Nanobody mutations at a tyrosine-centred site on a TY-Chap domain

A loop tyrosine stood out at the site on the target, a TY-Chap N-terminal domain-containing protein from Micrococcales, offering both a ring to pack against and a hydroxyl for hydrogen bonds. All structures and changes in binding described here were computed, and none was checked by experiment.

Target sequence: MTDPWGATRVELERRLRSLLTGQALVLSEPDSEASASPRGFFARRGRRPVPVRYVQFLRLEDALVVECVSDAYWPSMATEQKAELVAAGWHEPNTLREYPTENLVRSFDLEAAPDAAVAAVRALITLGCDPGSRWTWAEIVD

Starting nanobody: QVQLQESGGGLVQPGGSLRLSCAASGTNLGLHHTGWYRQAPGKERELVASINFFGGTKYAESVEGRFTISRDNVKNTLYLQMNSLKPEDTAMYYCRDSLSSSWGQGTQVTVSS

Computed backbone of the complex, before any changes:
Amino acid sequence: MTDPWGATRVELERRLRSLLTGQALVLSEPDSEASASPRGFFARRGRRPVPVRYVQFLRLEDALVVECVSDAYWPSMATEQKAELVAAGWHEPNTLREYPTENLVRSFDLEAAPDAAVAAVRALITLGCDPGSRWTWAEIVD
Amino acid sequence: QVQLQESGGGLVQPGGSLRLSCAASGTNLGLHHTGWYRQAPGKERELVASINFFGGTKYAESVEGRFTISRDNVKNTLYLQMNSLKPEDTAMYYCRDSLSSSWGQGTQVTVSS
Repeated sequence: MTDPWGATRVELERRLRSLLTGQALVLSEPDSEASASPRGFFARRGRRPVPVRYVQFLRLEDALVVECVSDAYWPSMATEQKAELVAAGWHEPNTLREYPTENLVRSFDLEAAPDAAVAAVRALITLGCDPGSRWTWAEIVD
Repeated sequence: QVQLQESGGGLVQPGGSLRLSCAASGTNLGLHHTGWYRQAPGKERELVASINFFGGTKYAESVEGRFTISRDNVKNTLYLQMNSLKPEDTAMYYCRDSLSSSWGQGTQVTVSS
């Protein structure tokens, strides 16, 4: 049987190994309401686009930092989801020393790209994400 | 070498407004978590407002509805519009992103009659 997240995990590992210091990788799902037009029916009711679920990686000089979106930016996050992430080793916002973020965060040695990819995939599963979504891959280089 | 330079602070009366600026070089500002923080004498530094890669924002409860964070990609500059200022907003204000290795000198905001 094929692991439904296997292709995503392998692609994460490949991209993480190619990051240079200061570069970032963002893996995000499409916001199903992002296509709602400001001129459309829902825009007249004061609706705002629903924030997306995502993981983000930043290559520092000696570490690979992984972020998982939190209830700061995805207010639909359930209390149980946040608790599960914390139990799995994610630090709550601003508790990983001097790394400023409003997301949940973990840090890995540079050699541990596979572990970072596994942690990110497990976080997406905890958030209820679908491996078949049209995931967006953004590399930020300068 | 990421460099962030805060400006726009000053002395204002209660109810007044200020707009802080954070000019960036060595990075594209706002491609990471970027935010404004403040520290009053004898207090811990606290988040005021942050903005993520997608433009989503988070505000401290004490400033929500009064302050607005924004960024200008053309000028590579982060802004904090502060309205309805109160004496308790008096602090040194700092901008920070994830690539910065340290805090800058900040810009002082003083709200006093």

Numbering ran sequentially along each chain, without an antibody scheme. That tyrosine, target Tyr73, met binder His33 in CDR1 and Ser50 and Asn52 in CDR2. Nearby, target strands presented nonpolar Val26, Leu58 and Ile140, and the target loop from Glu98 to Asn103 also faced the nanobody. Each mutant was built on and compared with the reference, the best design so far, initially the starting nanobody.

(1) Asn28Leu + Leu99Asn scored far below the reference. Binder Asn28 in CDR1 had only grazed target Asp142, whereas Leu99 in CDR3 had rested on target Leu58. A polar amide may have suited that nonpolar partner poorly, but the mutant had no reliable pose to inspect.

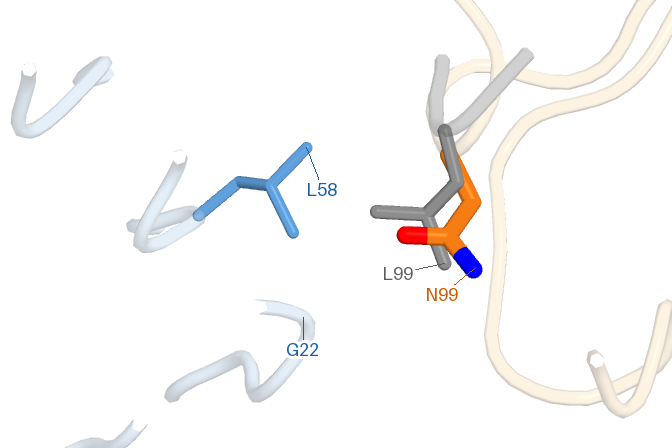
Leu99Asn is overlaid on the earlier pose, with the old side chain gray, the new one orange, and target Gly22 and Leu58 blue. Here and below, any dashes link polar atoms that lie close in one sampled model; the description keeps to bonds found in a majority of the models.

(2) His33Ile + Phe54His brought a large predicted loss, and the binder could not be placed with confidence. His33 had hydrogen-bonded to target Glu67, Tyr73 and Asn103, which an isoleucine side chain cannot do. Phe54 in CDR2 had covered target Val26, Ser28, Val52 and Tyr54, so either mutation could have contributed.

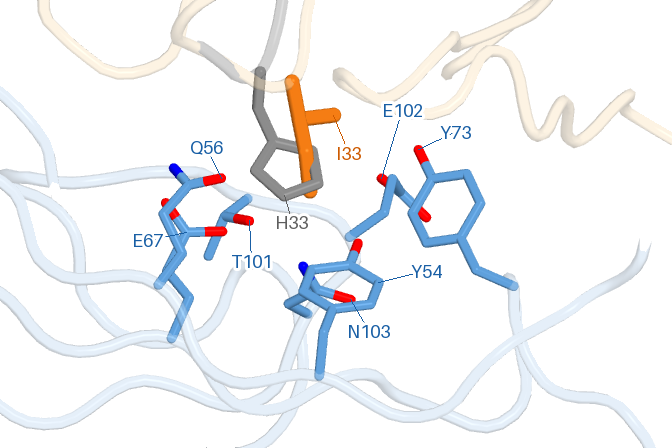
His33Ile is shown among target Glu67, Tyr73 and Asn103.

(3) His33Glu + Asn52Tyr scored far below the reference, with no dependable pose. Binder Asn52 had hydrogen-bonded to target Tyr54 and leaned on target Tyr73. Tyrosine may have crowded that space, while glutamate at 33 would have brought a like charge near target Glu67.

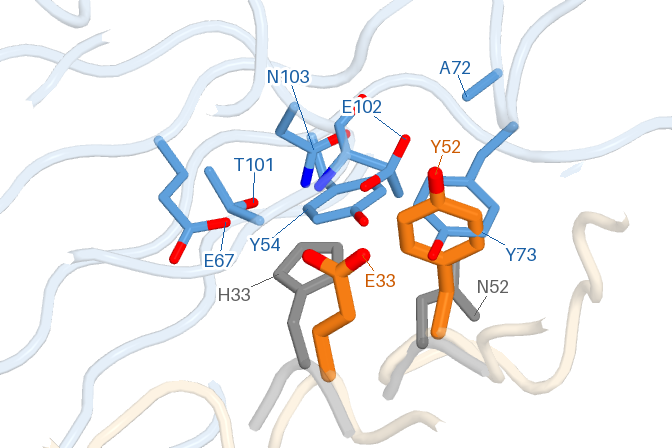
His33Glu + Asn52Tyr is overlaid on the earlier pose beside target Tyr54, Glu67 and Tyr73.

(4) Leu31Lys + Phe53Tyr + Gly56Ile gave a predicted gain and became the reference. Lys31 in CDR1 still met target Ile140, and Tyr53 in CDR2 preserved the ring's contacts with target Val26 and Ile140. Where Gly56 in CDR2 had merely brushed target Tyr73, isoleucine lay against it and target Pro49, Val50 and Pro51. This added nonpolar packing was the likeliest explanation, although no mutant isolated it.

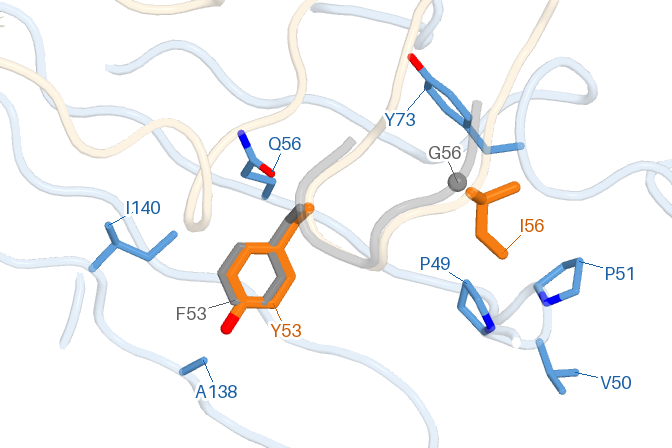
Phe53Tyr + Gly56Ile appears with target Pro49, Val50, Pro51, Tyr73 and Ile140.

(5) His32Thr + Phe54His + Ser98Ala scored above the reference, and all three were carried forward. His54 gave up target Val26 but stayed against target Val52 and Tyr54, and its polar ring added a hydrogen bond to target Ser28. Position 32 in CDR1 had no steady contact before or after, and 98 in CDR3 only faint ones. Elsewhere, binder Arg96 bonded to the backbone of target Glu98, and Leu99 reached target Gly22. Tolerance of His54 here cast suspicion on His33Ile in mutant 2.

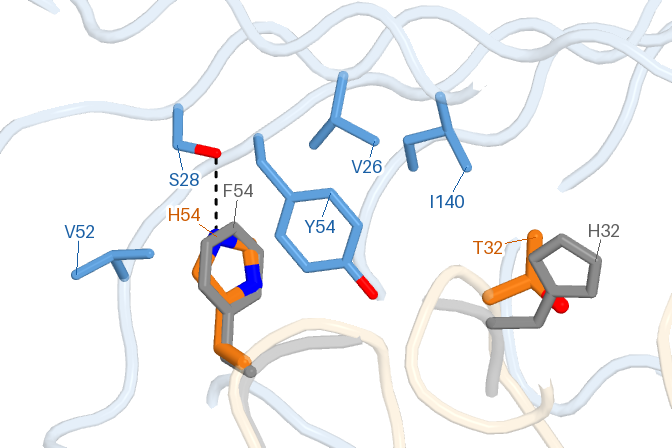
Phe54His + His32Thr is drawn with target Val26, Ser28, Val52 and Tyr54.

(6) A large predicted loss followed Gly26Ala + Ser50Thr + Tyr53Arg, leaving the pose uncertain. Binder Gly26 in CDR1 had made no steady contact. Threonine's extra methyl may have disturbed the bond from position 50 to target Tyr73, or charged arginine may have fitted poorly on target Val26 and Ile140.

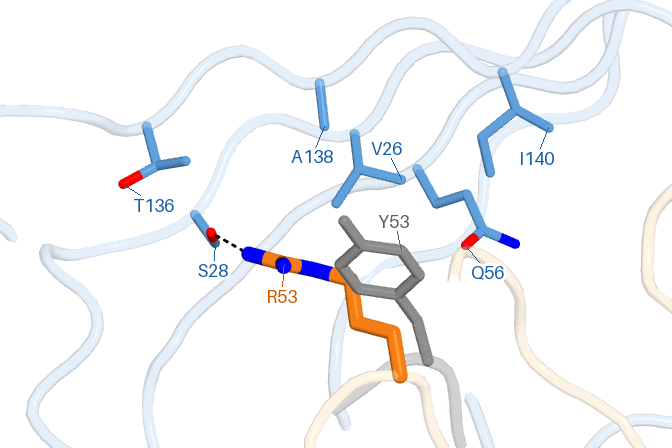
Tyr53Arg is shown near target Val26, Ala138 and Ile140.

(7) His54Val + Arg96Tyr scored far below the reference. Val54 lost the histidine's contacts and only skimmed target Pro49. Tyr96 in CDR3 stayed on target Pro100 but lacked the bond to target Glu98. Binder Tyr53 traded target Ile140 for Ser28 and Tyr54, while binder Leu99 left target Gly22 and Leu58 for Ile140, suggesting a disturbance well beyond the mutated positions.

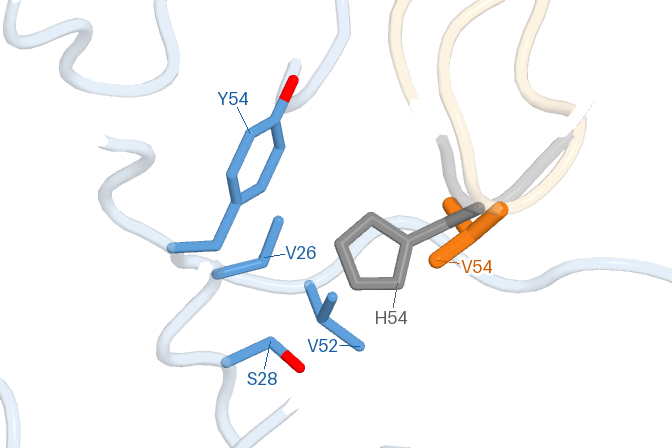
His54Val appears with target Val26, Ser28, Val52 and Tyr54.

(8) Asn52Lys + Ile56Glu produced a large predicted loss and no trustworthy pose. Both put charges beside target Tyr73. Long lysine probably could not reproduce the asparagine's bond to target Tyr54, and glutamate seemed ill matched to the nonpolar target stretch from Pro49 to Pro51.

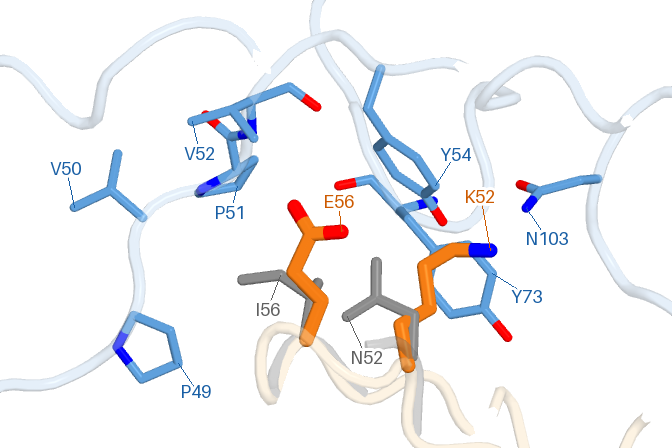
Ile56Glu + Asn52Lys is overlaid on the earlier pose near target Pro49, Pro51, Tyr54 and Tyr73.

(9) Ala98Ser + Leu99Tyr scored above the reference and replaced it. The restored Ser98 lay against target Tyr99 and hydrogen-bonded to the backbone of target Pro100. The binder's new Tyr99 retained target Gly22 and Leu58 and extended to Leu60. Binder Thr32 also gained target Leu58, although binder Tyr37 lost target Pro100 and Arg96 lost its bond to target Glu98. The small hydroxyl and the broader ring may both have helped.

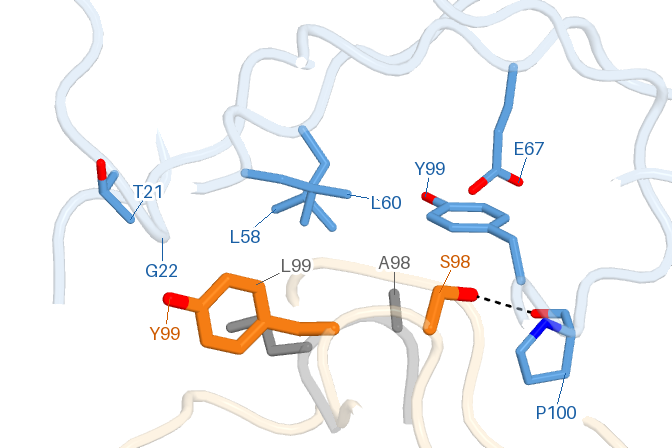
Leu99Tyr + Ala98Ser is shown with target Gly22, Leu58, Leu60, Tyr99 and Pro100.

(10) With His33Thr + His54Tyr + Arg96Met, the predicted loss was large and the pose unresolved. Threonine was probably too short to keep the bonds from His33 to target Tyr73 and Asn103. Tyrosine at 54 may have been too bulky beside target Ser28, and methionine removed a charge next to target Pro100.

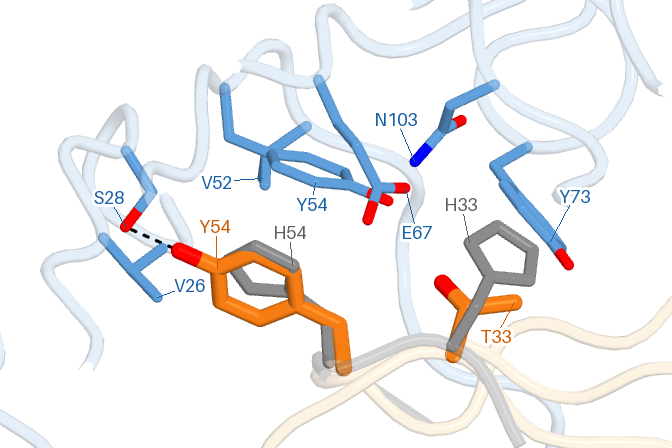
His54Tyr + His33Thr appears among target Ser28, Tyr54, Tyr73 and Asn103.

(11) His33Trp + Tyr53Leu + Ser98Phe scored far below the reference, and no convincing complex emerged. Large rings replaced the hydrogen-bonding side chains facing target Tyr73 and Pro100, so crowding was plausible. Leucine also removed the flat ring that had covered target Val26 and Ile140.

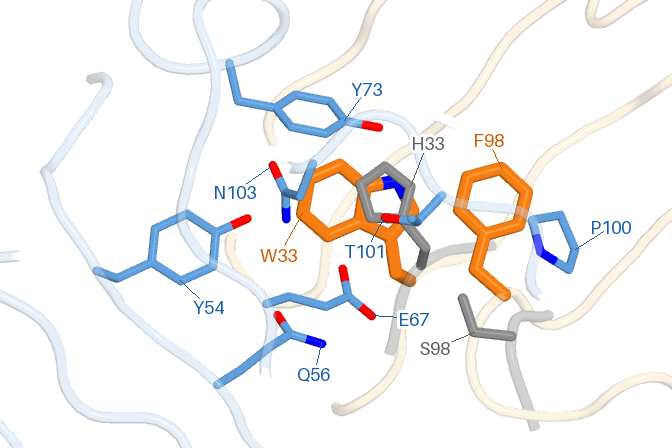
His33Trp + Ser98Phe is overlaid on the earlier pose with target Tyr73, Pro100 and Asn103.

(12) Lys31Thr + Arg96Leu led to a predicted loss. Both positions kept their packing, on target Ile140 and Pro100 respectively. Lys31 had by now bonded to the backbone of target Gly22, whereas Thr31 used its own backbone to bond to target Gln56. That exchange, or removing two positive charges against an acidic target, may have mattered.

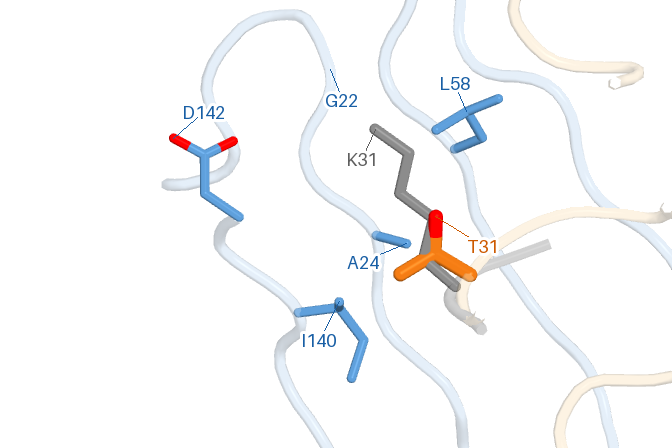
Lys31Thr is drawn beside target Gly22, Ile140 and Asp142.

(13) Asn28Ser + Ser50Lys + Ser98Ala scored far below the reference. Position 28 lost only faint contacts. Lys50 lacked the serine's bond to target Tyr73, Ala98 lacked the bond to target Pro100, and the salt bridge from binder Lys58 to target Glu102 disappeared. Since Ala98 had been tolerated in mutant 5, the long, charged Lys50 was the stronger suspect.

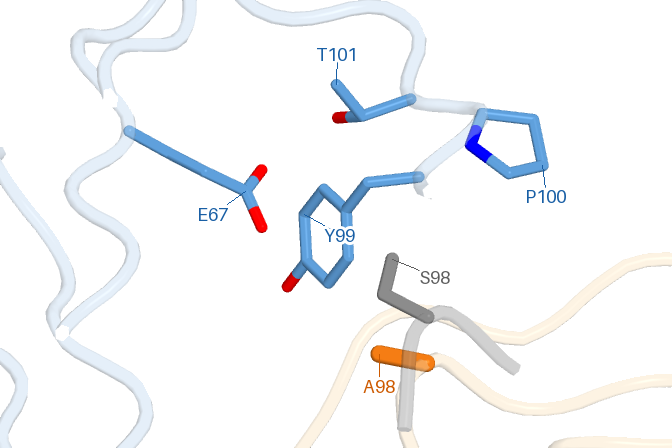
Ser98Ala is shown with target Glu67, Tyr99, Pro100 and Thr101.

(14) For Asn28Ser + Tyr53Ser + Arg96Tyr, a large loss was predicted. Binder Ser28 remained peripheral and Tyr96 held target Pro100, but little Ser53 no longer reached target Val26 or Ile140, a likely cost. The Lys31 bond to target Gly22 and the Lys58 salt bridge also went. New contacts, including binder Tyr37 on target Pro100, evidently did not compensate.

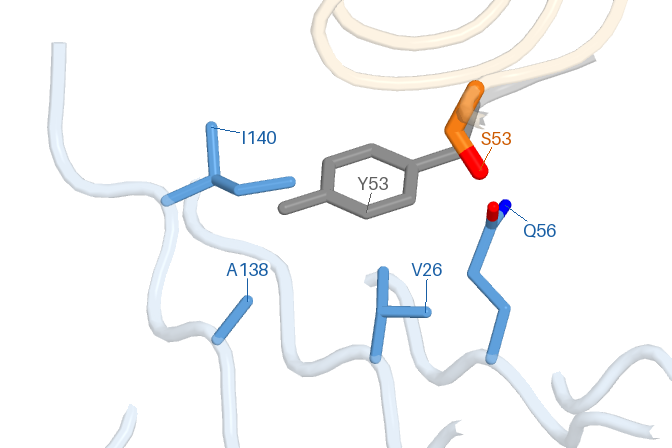
Tyr53Ser appears near target Val26, Gln56, Ala138 and Ile140.

(15) Asn28Gly + Tyr53Arg + Asp97Tyr scored far below the reference. Arg53 kept target Val26 but lost Ile140, while binder positions 28 and 97 (CDR3) had little contact before or after. Binder Thr32, His54 and Ser98 each lost some packing too. The result again suggested a preference for a ring at 53, although Tyr97 could have altered CDR3.

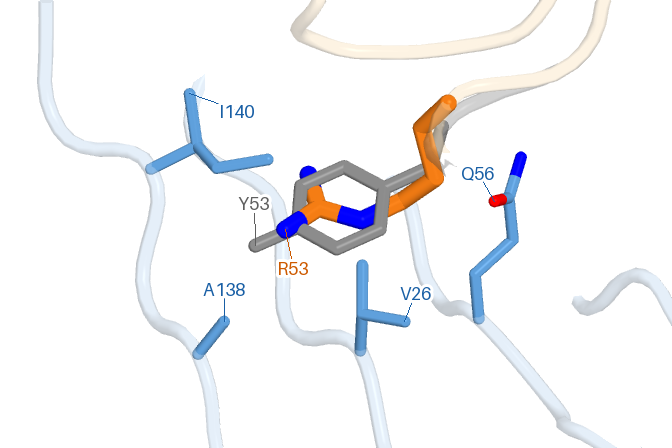
Tyr53Arg is drawn with target Val26, Gln56, Ala138 and Ile140.

(16) Tyr53Ser + Lys58Met + Tyr99His gave a large predicted loss without a credible pose. Lys58 in CDR2 had touched target Ala72 and paired with target Glu102, a salt bridge impossible for neutral methionine. The smaller side chains at 53 and 99 probably also covered less of the nonpolar strand surface.

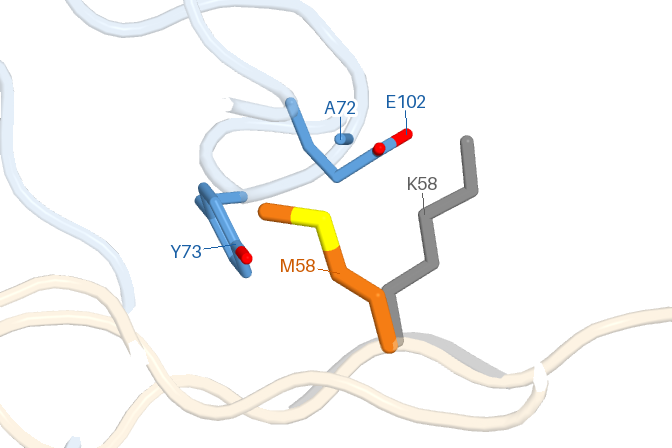
Lys58Met is overlaid on the earlier pose beside target Ala72, Tyr73 and Glu102.

(17) His54Tyr + Gly55Glu + Ser98Thr scored far below the reference. The binder adopted a different pose in which none of the three held a steady contact, forfeiting their bonds to target Ser28 and Pro100. Each mutation added bulk, including at Gly55 in CDR2 near target Pro49, but the contacts did not single out a cause.

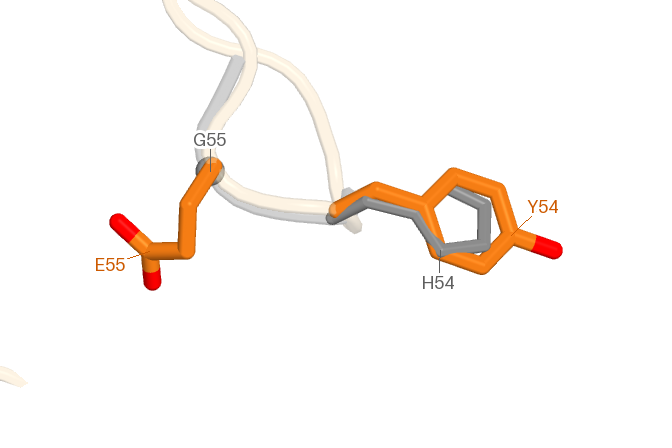
His54Tyr + Gly55Glu is shown with the old binder laid onto the new pose and no target residue close enough to draw.

(18) Ile56Trp + Tyr99Leu ended in a large predicted loss. Trp56 kept the isoleucine's partners and added a bond to the backbone of target Tyr73, so its contacts did not explain the result. Leu99 held target Leu58 but lost Gly22 and Leu60, and binder Thr32 left target Leu58. Reduced coverage there may have contributed, though a cost from tryptophan's bulk remained possible.

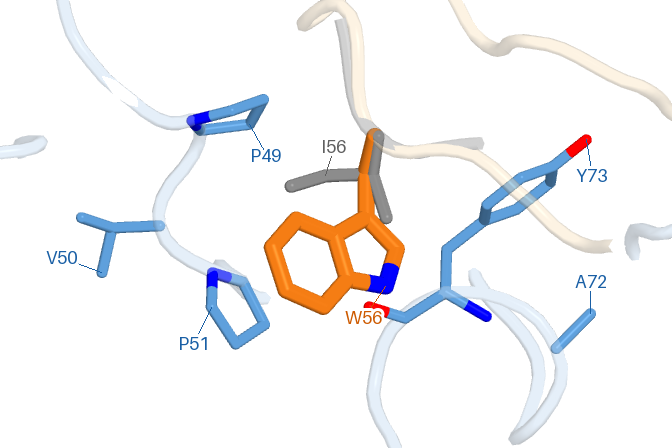
Ile56Trp appears against target Pro49, Val50, Pro51, Ala72 and Tyr73.

The best design overall was mutant 9, which scored far above the start and had a confidently predicted interface. It carried Leu31Lys + His32Thr + Phe53Tyr + Phe54His + Gly56Ile + Leu99Tyr.

Final sequence: QVQLQESGGGLVQPGGSLRLSCAASGTNLGKTHTGWYRQAPGKERELVASINYHGITKYAESVEGRFTISRDNVKNTLYLQMNSLKPEDTAMYYCRDSYSSSWGQGTQVTVSS

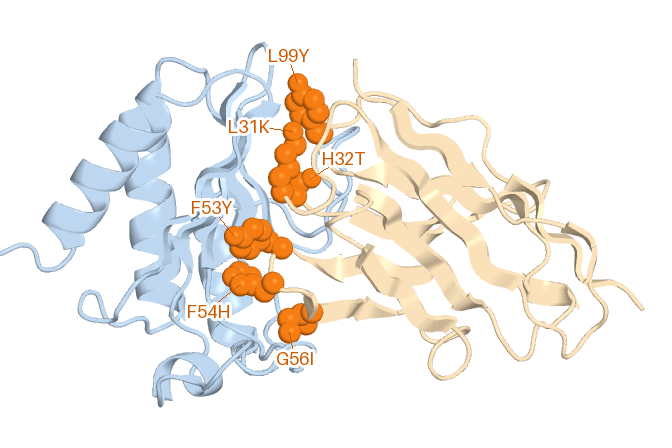
The whole final complex is shown with the target pale blue, the binder pale orange, and side chains differing from the start as orange spheres.

The predictions favored a binder that surrounded target Tyr73 with compact hydrogen-bonding side chains (His33, Ser50 and Asn52) and laid nonpolar Ile56 along target Pro49 to Pro51. Over the strands they favored rings: binder Tyr53 on target Val26 and Ile140, His54 bonded to target Ser28, and binder Tyr99 spanning target Gly22, Leu58 and Leu60. Small, polar Ser98 and long Arg96 suited target Pro100, while Lys58 paired with target Glu102 and Lys31 reached target Gly22 and Ile140. Because mutations came in groups, these preferences remained inferences. The predictions argued against replacing His33, putting charge or much extra bulk at binder positions 50, 52 and 56, enlarging Ser98, or giving up the rings at 53, 54 and 99.